# Designing a minibinder for an EVE domain-containing protein

The binder covers a surface made largely of loops, where aromatic and other nonpolar side chains lie among polar and charged ones. The target is an EVE domain-containing protein from Alkalicoccus, and the helical binder meets it mainly through its second and third helices. Every structure and binding effect here is computed, not measured.

Target sequence: MAQQSSSYLLNTNFKYNPEAHEAMLREGKAAAFYSPWKEKIERIQEGDRVFLYQSGTGIVAVGIGSGILDTQEYRGDPEEEYFTPLDQFHILKTPLSAPEMRQAAQSQFMFAQTMIALKQAQSDRLWNYIQENRL

Starting binder: EEEEEELELSEDELEELEELQDRYESERQSVYDNRGSRASKAISRAVKRYDQMLERAQKELGAEGQAEIFRAVLKFLIDFFEILEKQ

This is the structural model for those sequences.
Amino acid sequence: MAQQSSSYLLNTNFKYNPEAHEAMLREGKAAAFYSPWKEKIERIQEGDRVFLYQSGTGIVAVGIGSGILDTQEYRGDPEEEYFTPLDQFHILKTPLSAPEMRQAAQSQFMFAQTMIALKQAQSDRLWNYIQENRL
Amino acid sequence: EEEEEELELSEDELEELEELQDRYESERQSVYDNRGSRASKAISRAVKRYDQMLERAQKELGAEGQAEIFRAVLKFLIDFFEILEKQ
């Protein structure tokens, strides 16, 4: 049986929540906070590719969904952080800027949301480029 | 099979969308900072509808149509956040 994984680009919100951004990189996880944003983390399944994007900089890290969904207290509110640890987590040696992302993926990216799903072709081109050139 | 489409936005359009995205992120942080108001539930509902519209647009419209929907809905949400913060 052939299995096809999904791919996600997650904005870490570095400008306005640098502590959350730093925790995602330090702990190797994808995370989001409060409804309706936190529930997007539920979409990440085992084997899914995750690209962590820092606004103004580009992709800064990549990993693979572990299949584990967990929650924790955020700012005193129970269960308002959802997170999933990322396997094979790598911080890029050099961030991949938005122009470089467009060139590598041969497509444009529309960030309208905290987390977006990538089409398979976008993801394959982007993932392969990063694996070969930026880790 | 997925349709063969390429996003063809001008640099000016890309800059506008990036600016709107940055404002969205700023307003999202403001919601976190002011959580516990009745406004938080209204914002949550509005953002859910916005997400649904964008997901449909990503599947059904060309790049120009997606950008138009994104622009309009983002501006609405930003204005909505500002109104609620003033309450």

Each variant is compared with the parent sequence, the best design up to that point. Residues belong to the binder unless identified as the target's.

## Helix 2 and its neighbours

Q: Tyr24 in helix 2 hydrogen-bonds to target Trp37, and Phe70 in helix 4 grazes target Phe111 and Ala112. Is changing Tyr24 to Trp and Phe70 to Tyr bad news for binding?

A: Yes, it is predicted to be bad news. No reliable bound structure emerges, so contacts cannot explain why.

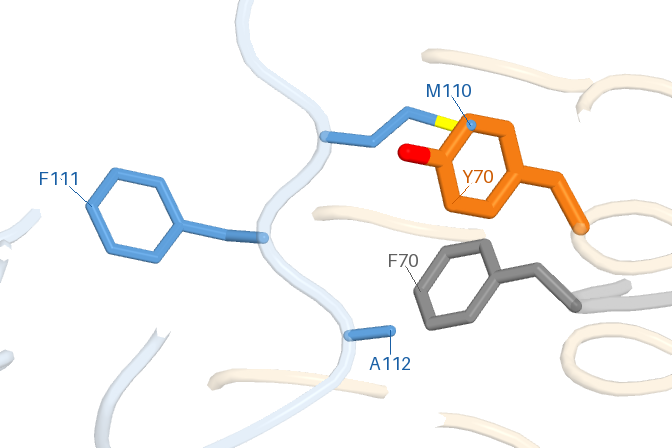
Phe70 to Tyr, overlaid on the parent's pose near target Met110, Phe111 and Ala112, with the old side chain gray, the new orange and target residues blue. Each close-up shows one of several predicted models, with close polar atoms joined by dashes; the discussion ignores those that don't recur across predictions.

Q: Leu7 in helix 1 has no stable target contact. Does changing Leu7 to Asp, along with the lightly engaged Phe70 to Asn, enhance affinity?

A: No, predicted affinity is diminished, and the binder's placement is uncertain. Losing nonpolar side chains might weaken its own packing.

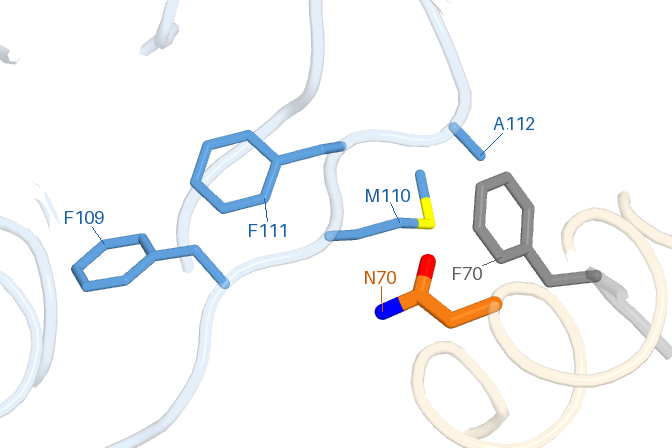
Phe70 to Asn, near target Met110, Phe111 and Ala112.

Q: In helix 2, Glu25 brushes target Asn11, Asn13 and Tyr16, while Arg28 lies against target Trp37 and hydrogen-bonds to target Thr114. Is Glu25 to Arg with Arg28 to Asn affinity-enhancing, affinity-reducing or neutral?

A: Strongly affinity-reducing, by prediction. There is no trustworthy pose to inspect, and neither change can be singled out.

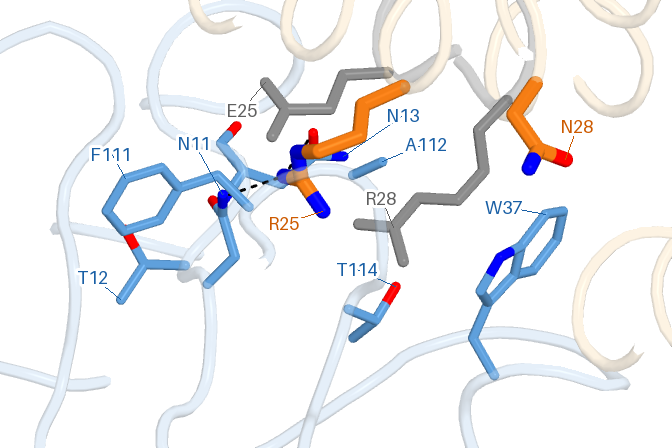
Glu25 to Arg and Arg28 to Asn, near target Asn13, Trp37 and Thr114.

Q: What happens to binding with Tyr24 to Leu and Phe70 to Leu, which replace the rings beside target Trp37 and Phe111, respectively?

A: It is expected to stay put. In a shifted pose, Leu24 skims target Trp37 and Leu70 rests on target Met110. New contacts may offset the lost hydrogen bond. The starting binder remains the parent sequence.

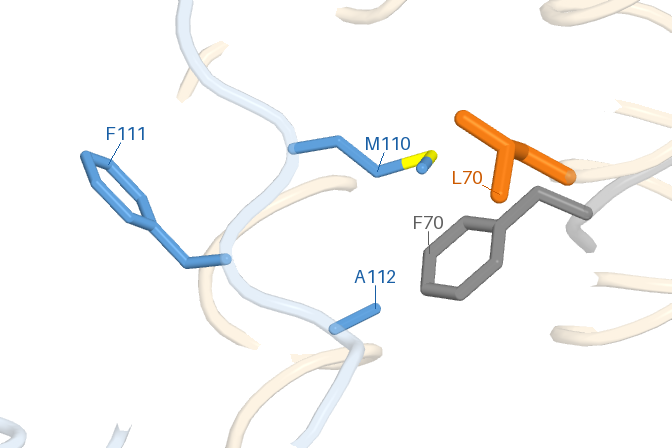
Phe70 to Leu, near target Met110, Phe111 and Ala112.

Q: Asp22 in helix 2 forms a salt bridge with target Lys15 and a hydrogen bond with target Tyr16. Should I prioritize Asp22 to Tyr, paired with Arg28 to Asp beside target Trp37?

A: No, deprioritize it; predicted binding falls sharply. No dependable pose is found, though removing a salt bridge and reversing a charge could both contribute.

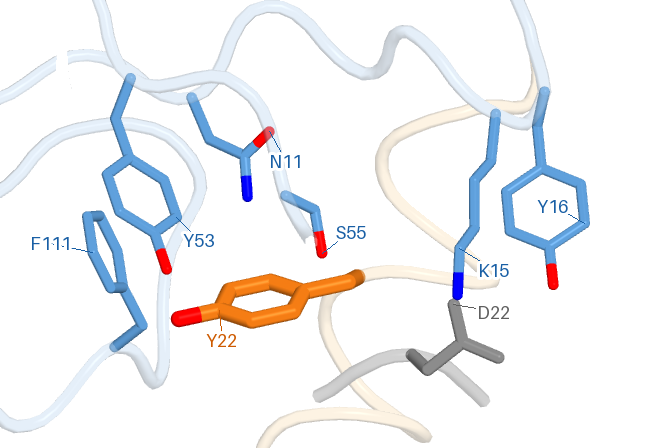
Asp22 to Tyr, overlaid on the parent's pose near target Lys15 and Tyr16.

Q: Tyr32 in helix 2 nestles among target Phe33, Tyr34 and Trp37, hydrogen-bonding to the backbone of the first. Is Tyr32 to Phe, with Phe70 to Gly near target Ala112, bad news?

A: Yes, computed binding weakens, with no clear bound arrangement. The missing hydroxyl may matter, or glycine may loosen helix 4.

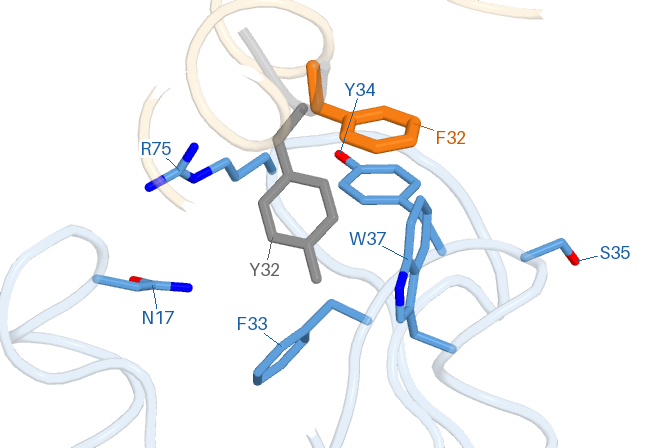
Tyr32 to Phe, near target Phe33, Tyr34 and Trp37.

Q: Glu25 makes only glancing contact with target Asn11, Asn13 and Tyr16. Does Glu25 to Met enhance affinity over the parent sequence?

A: Yes, predicted affinity is greatly enhanced. Met25 settles against target Asn13 and Tyr16, and Ser37 gains a hydrogen bond to target Asp77. A flexible nonpolar chain probably suits this spot better than a carboxylate, which is costly to bury. This variant becomes the parent sequence.

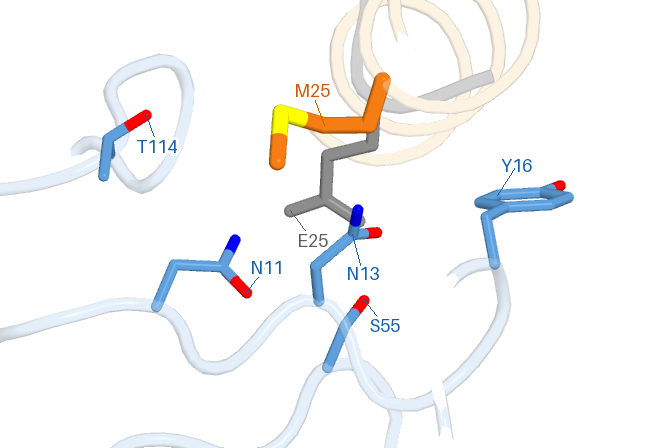
Glu25 to Met, near target Asn11, Asn13 and Tyr16.

## The target's loops and the neighbouring tryptophan

Q: Gln21 in helix 2 rests on target Phe111 and Ala112, while Ser40 in helix 3 has no consistent partner. How would you classify Gln21 to His with Ser40 to Arg?

A: Strongly affinity-reducing in the model. His21 hydrogen-bonds to the backbone of target Ala112 and Gln113, and Arg40 just reaches target Asp77. Losses elsewhere, including Leu9's contact with target Met110, may outweigh those gains.

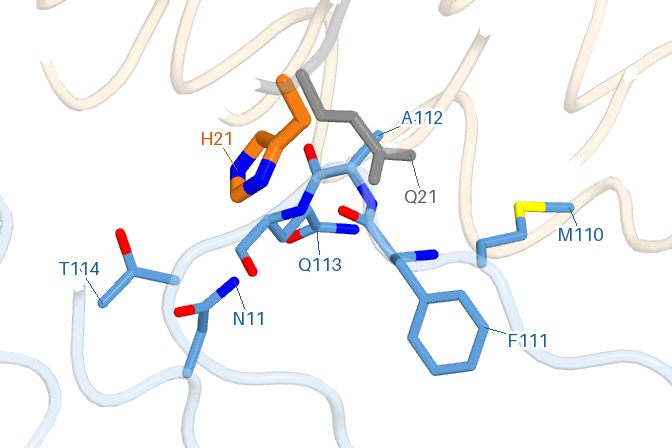
Gln21 to His, near target Phe111, Ala112 and Gln113.

Q: Asp22 still engages target Lys15 and Tyr16. What happens to binding with Asp22 to Asn?

A: It is predicted to hold level, and the change is not kept. Asn22 hydrogen-bonds to target Ser55 instead, while Glu18 gains contact with target Tyr53 and Phe111. The salt bridge to target Lys15 therefore seems replaceable.

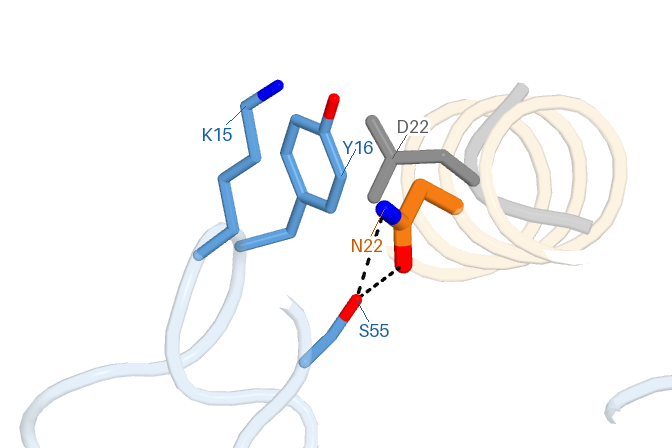
Asp22 to Asn, near target Lys15, Tyr16 and Ser55.

Q: Phe70 now sits against target Met110 and Ala112, and Gln21 against target Phe111 and Ala112. Should I prioritize Gln21 to His with Phe70 to Asn?

A: No, deprioritize it; computed binding drops steeply. Both new residues hydrogen-bond to the target's backbone, but the binder shifts, and Leu9 and Leu17 leave target Met110. The polar bonds may be poor compensation for that packing.

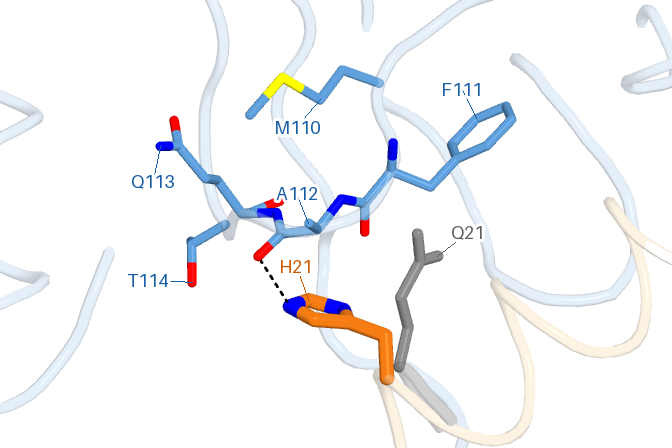
Gln21 to His, near target Met110, Phe111 and Gln113.

Q: Arg28 lies on target Trp37 and hydrogen-bonds to target Thr114. Is Arg28 to Tyr bad news?

A: Yes, modelled binding weakens. Tyr28 meets target Tyr34 and Trp37 but lacks the hydrogen bond, suggesting that aromatic packing replaces only part of arginine's role.

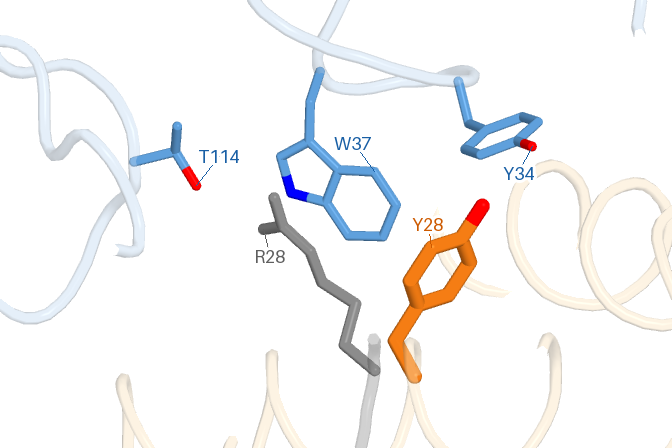
Arg28 to Tyr, near target Tyr34, Trp37 and Thr114.

Q: Leu9, in the loop before helix 2, touches target Met110 and hydrogen-bonds through its backbone to target Gln108. Does Leu9 to Phe enhance affinity?

A: No, predicted affinity is greatly diminished. The pose shifts, Phe9 merely brushes target Gln108, and both it and Leu17 lack contact with target Met110. The rigid ring probably fits this space poorly.

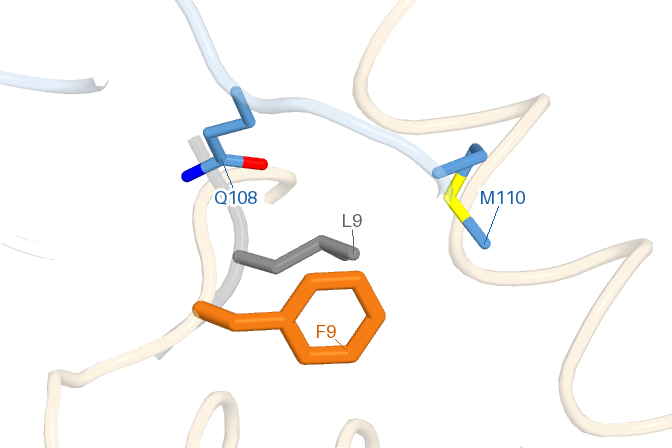
Leu9 to Phe, near target Gln108 and Met110.

Q: How would you classify Arg28 to Asn alone, which shortens the side chain spanning target Trp37 and Thr114?

A: Strongly affinity-reducing, as computed. Asn28 still touches target Trp37 but, like tyrosine, loses the bond to target Thr114. Arginine's combination of reach and hydrogen-bond donors appears important.

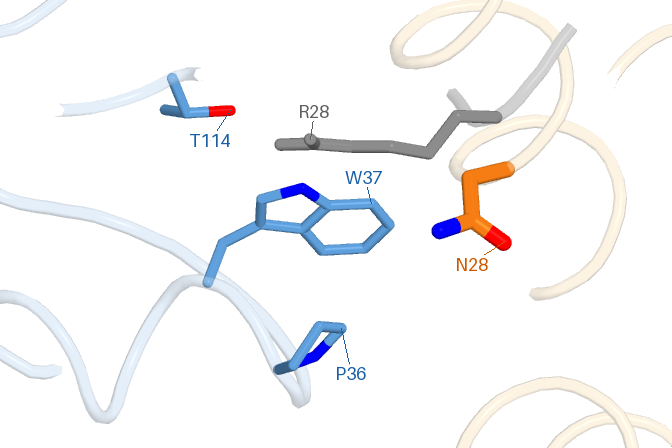
Arg28 to Asn, near target Pro36, Trp37 and Thr114.

## The target's tyrosines and nearby charges

Q: Glu2, near the binder's amino terminus, has no lasting target contact, while Tyr32 leans on target Tyr34 and Trp37. What happens with Glu2 to Leu and Tyr32 to Met?

A: Binding is predicted to go up. Leu2 stays unengaged, Met32 retains both aromatic partners, and Glu18 gains contacts with target Tyr53, Ser55 and Phe111. Flexible methionine may let the helix settle better, though neither change is tested alone. Both join the parent sequence.

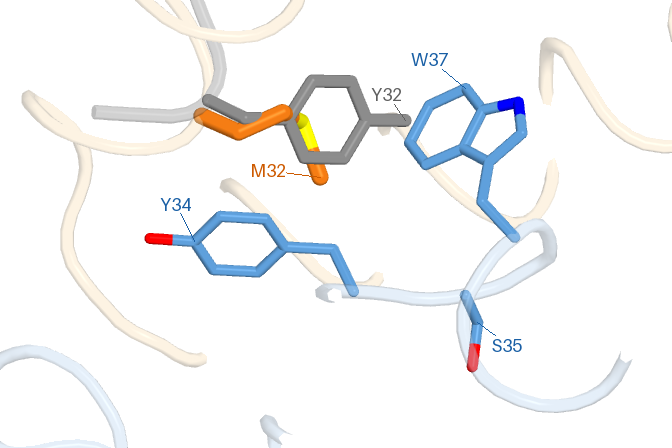
Tyr32 to Met, near target Tyr34, Ser35 and Trp37.

Q: In helix 2, Glu18 hydrogen-bonds to target Tyr53 and Ser55, and Asp22 engages target Lys15 and Ser55. Should I prioritize Glu18 to Trp with Asp22 to His?

A: No, deprioritize it; predicted binding falls heavily. Both rings reach target Phe111, but the binder moves, separating Leu9 from target Gln108 and Met110, and Leu14 from target Arg102. The added bulk may displace this end of the helix.

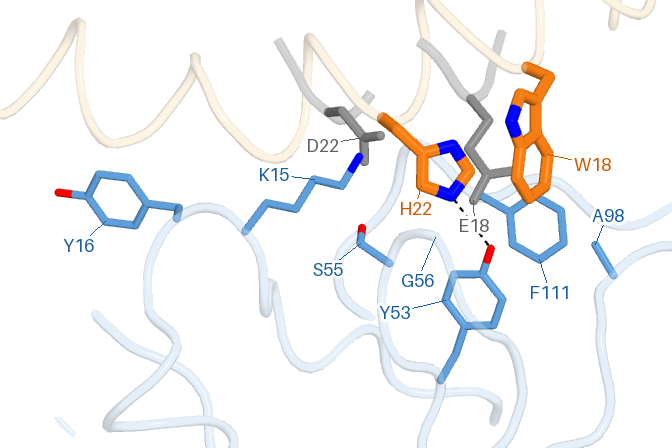
Glu18 to Trp and Asp22 to His, near target Tyr53, Ser55 and Phe111.

Q: In helix 3, Ser40 lacks a regular partner and Lys48 grazes target Pro36. Is Ser40 to Arg with Lys48 to Arg bad news?

A: No, it is good news for predicted binding, and both changes are kept. Arg40 lies against target Tyr34 and forms salt bridges with target Asp77 and Glu80, while Arg48 rests on target Pro36. Matching the acidic patch plausibly helps, but Arg40 is never tested alone, and alongside His21 it made neither bridge.

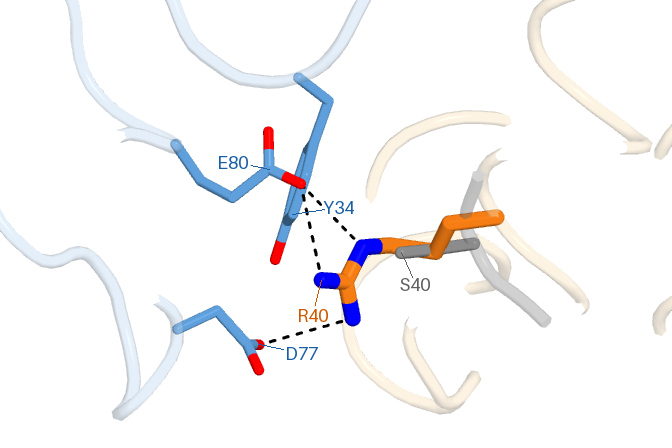
Ser40 to Arg, near target Tyr34, Asp77 and Glu80.

Q: Asp33 in helix 2 forms a salt bridge with target Arg75 and a hydrogen bond with target Tyr34. Leu54 in helix 3 touches target Gln113. Does Asp33 to Tyr with Leu54 to Trp enhance affinity?

A: No, predicted affinity is diminished. Tyr33 contacts target Tyr34, Tyr74 and Arg75, while Trp54 finds no new partner. Losing the charge pair may cost more than the rings contribute.

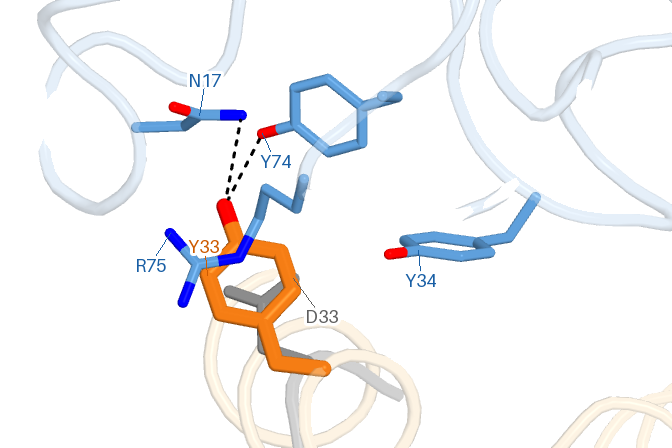
Asp33 to Tyr, near target Tyr34, Tyr74 and Arg75.

## The whole interface

The best design carries Glu2 to Leu, Glu25 to Met, Tyr32 to Met, Ser40 to Arg and Lys48 to Arg. It is predicted to bind far better than the starting binder, with a confidently modelled interface.

Final binder: ELEEEELELSEDELEELEELQDRYMSERQSVMDNRGSRARKAISRAVRRYDQMLERAQKELGAEGQAEIFRAVLKFLIDFFEILEKQ

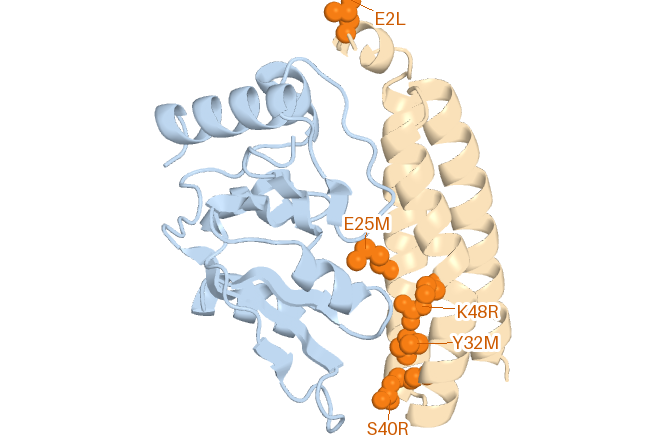
The final complex, with the target pale blue, the binder pale orange and changed side chains as orange spheres.

The predictions favor an interface centred on helix 2. The clearest evidence supports nonpolar Met25 beside target Asn13, long Arg28 spanning target Trp37 and Thr114, and, in the preceding loop, Leu9 against target Met110. Position 22 accepts either Asp or Asn.

Paired changes give less direct support for Met32 against target Tyr34 and Trp37, Arg48 on target Pro36, polar Glu18 and Gln21, and nonpolar Phe or Leu at position 70. They also suggest matching charges, with Arg40 facing target Asp77 and Glu80, and Asp33 facing target Arg75.

The predictions disfavor Tyr or Asn at position 28, Phe at 9, the combinations containing His21, and rings at 18 and 22 together. Added hydrogen bonds or bulk appear to be a poor bargain when they pull the binder away from target Met110.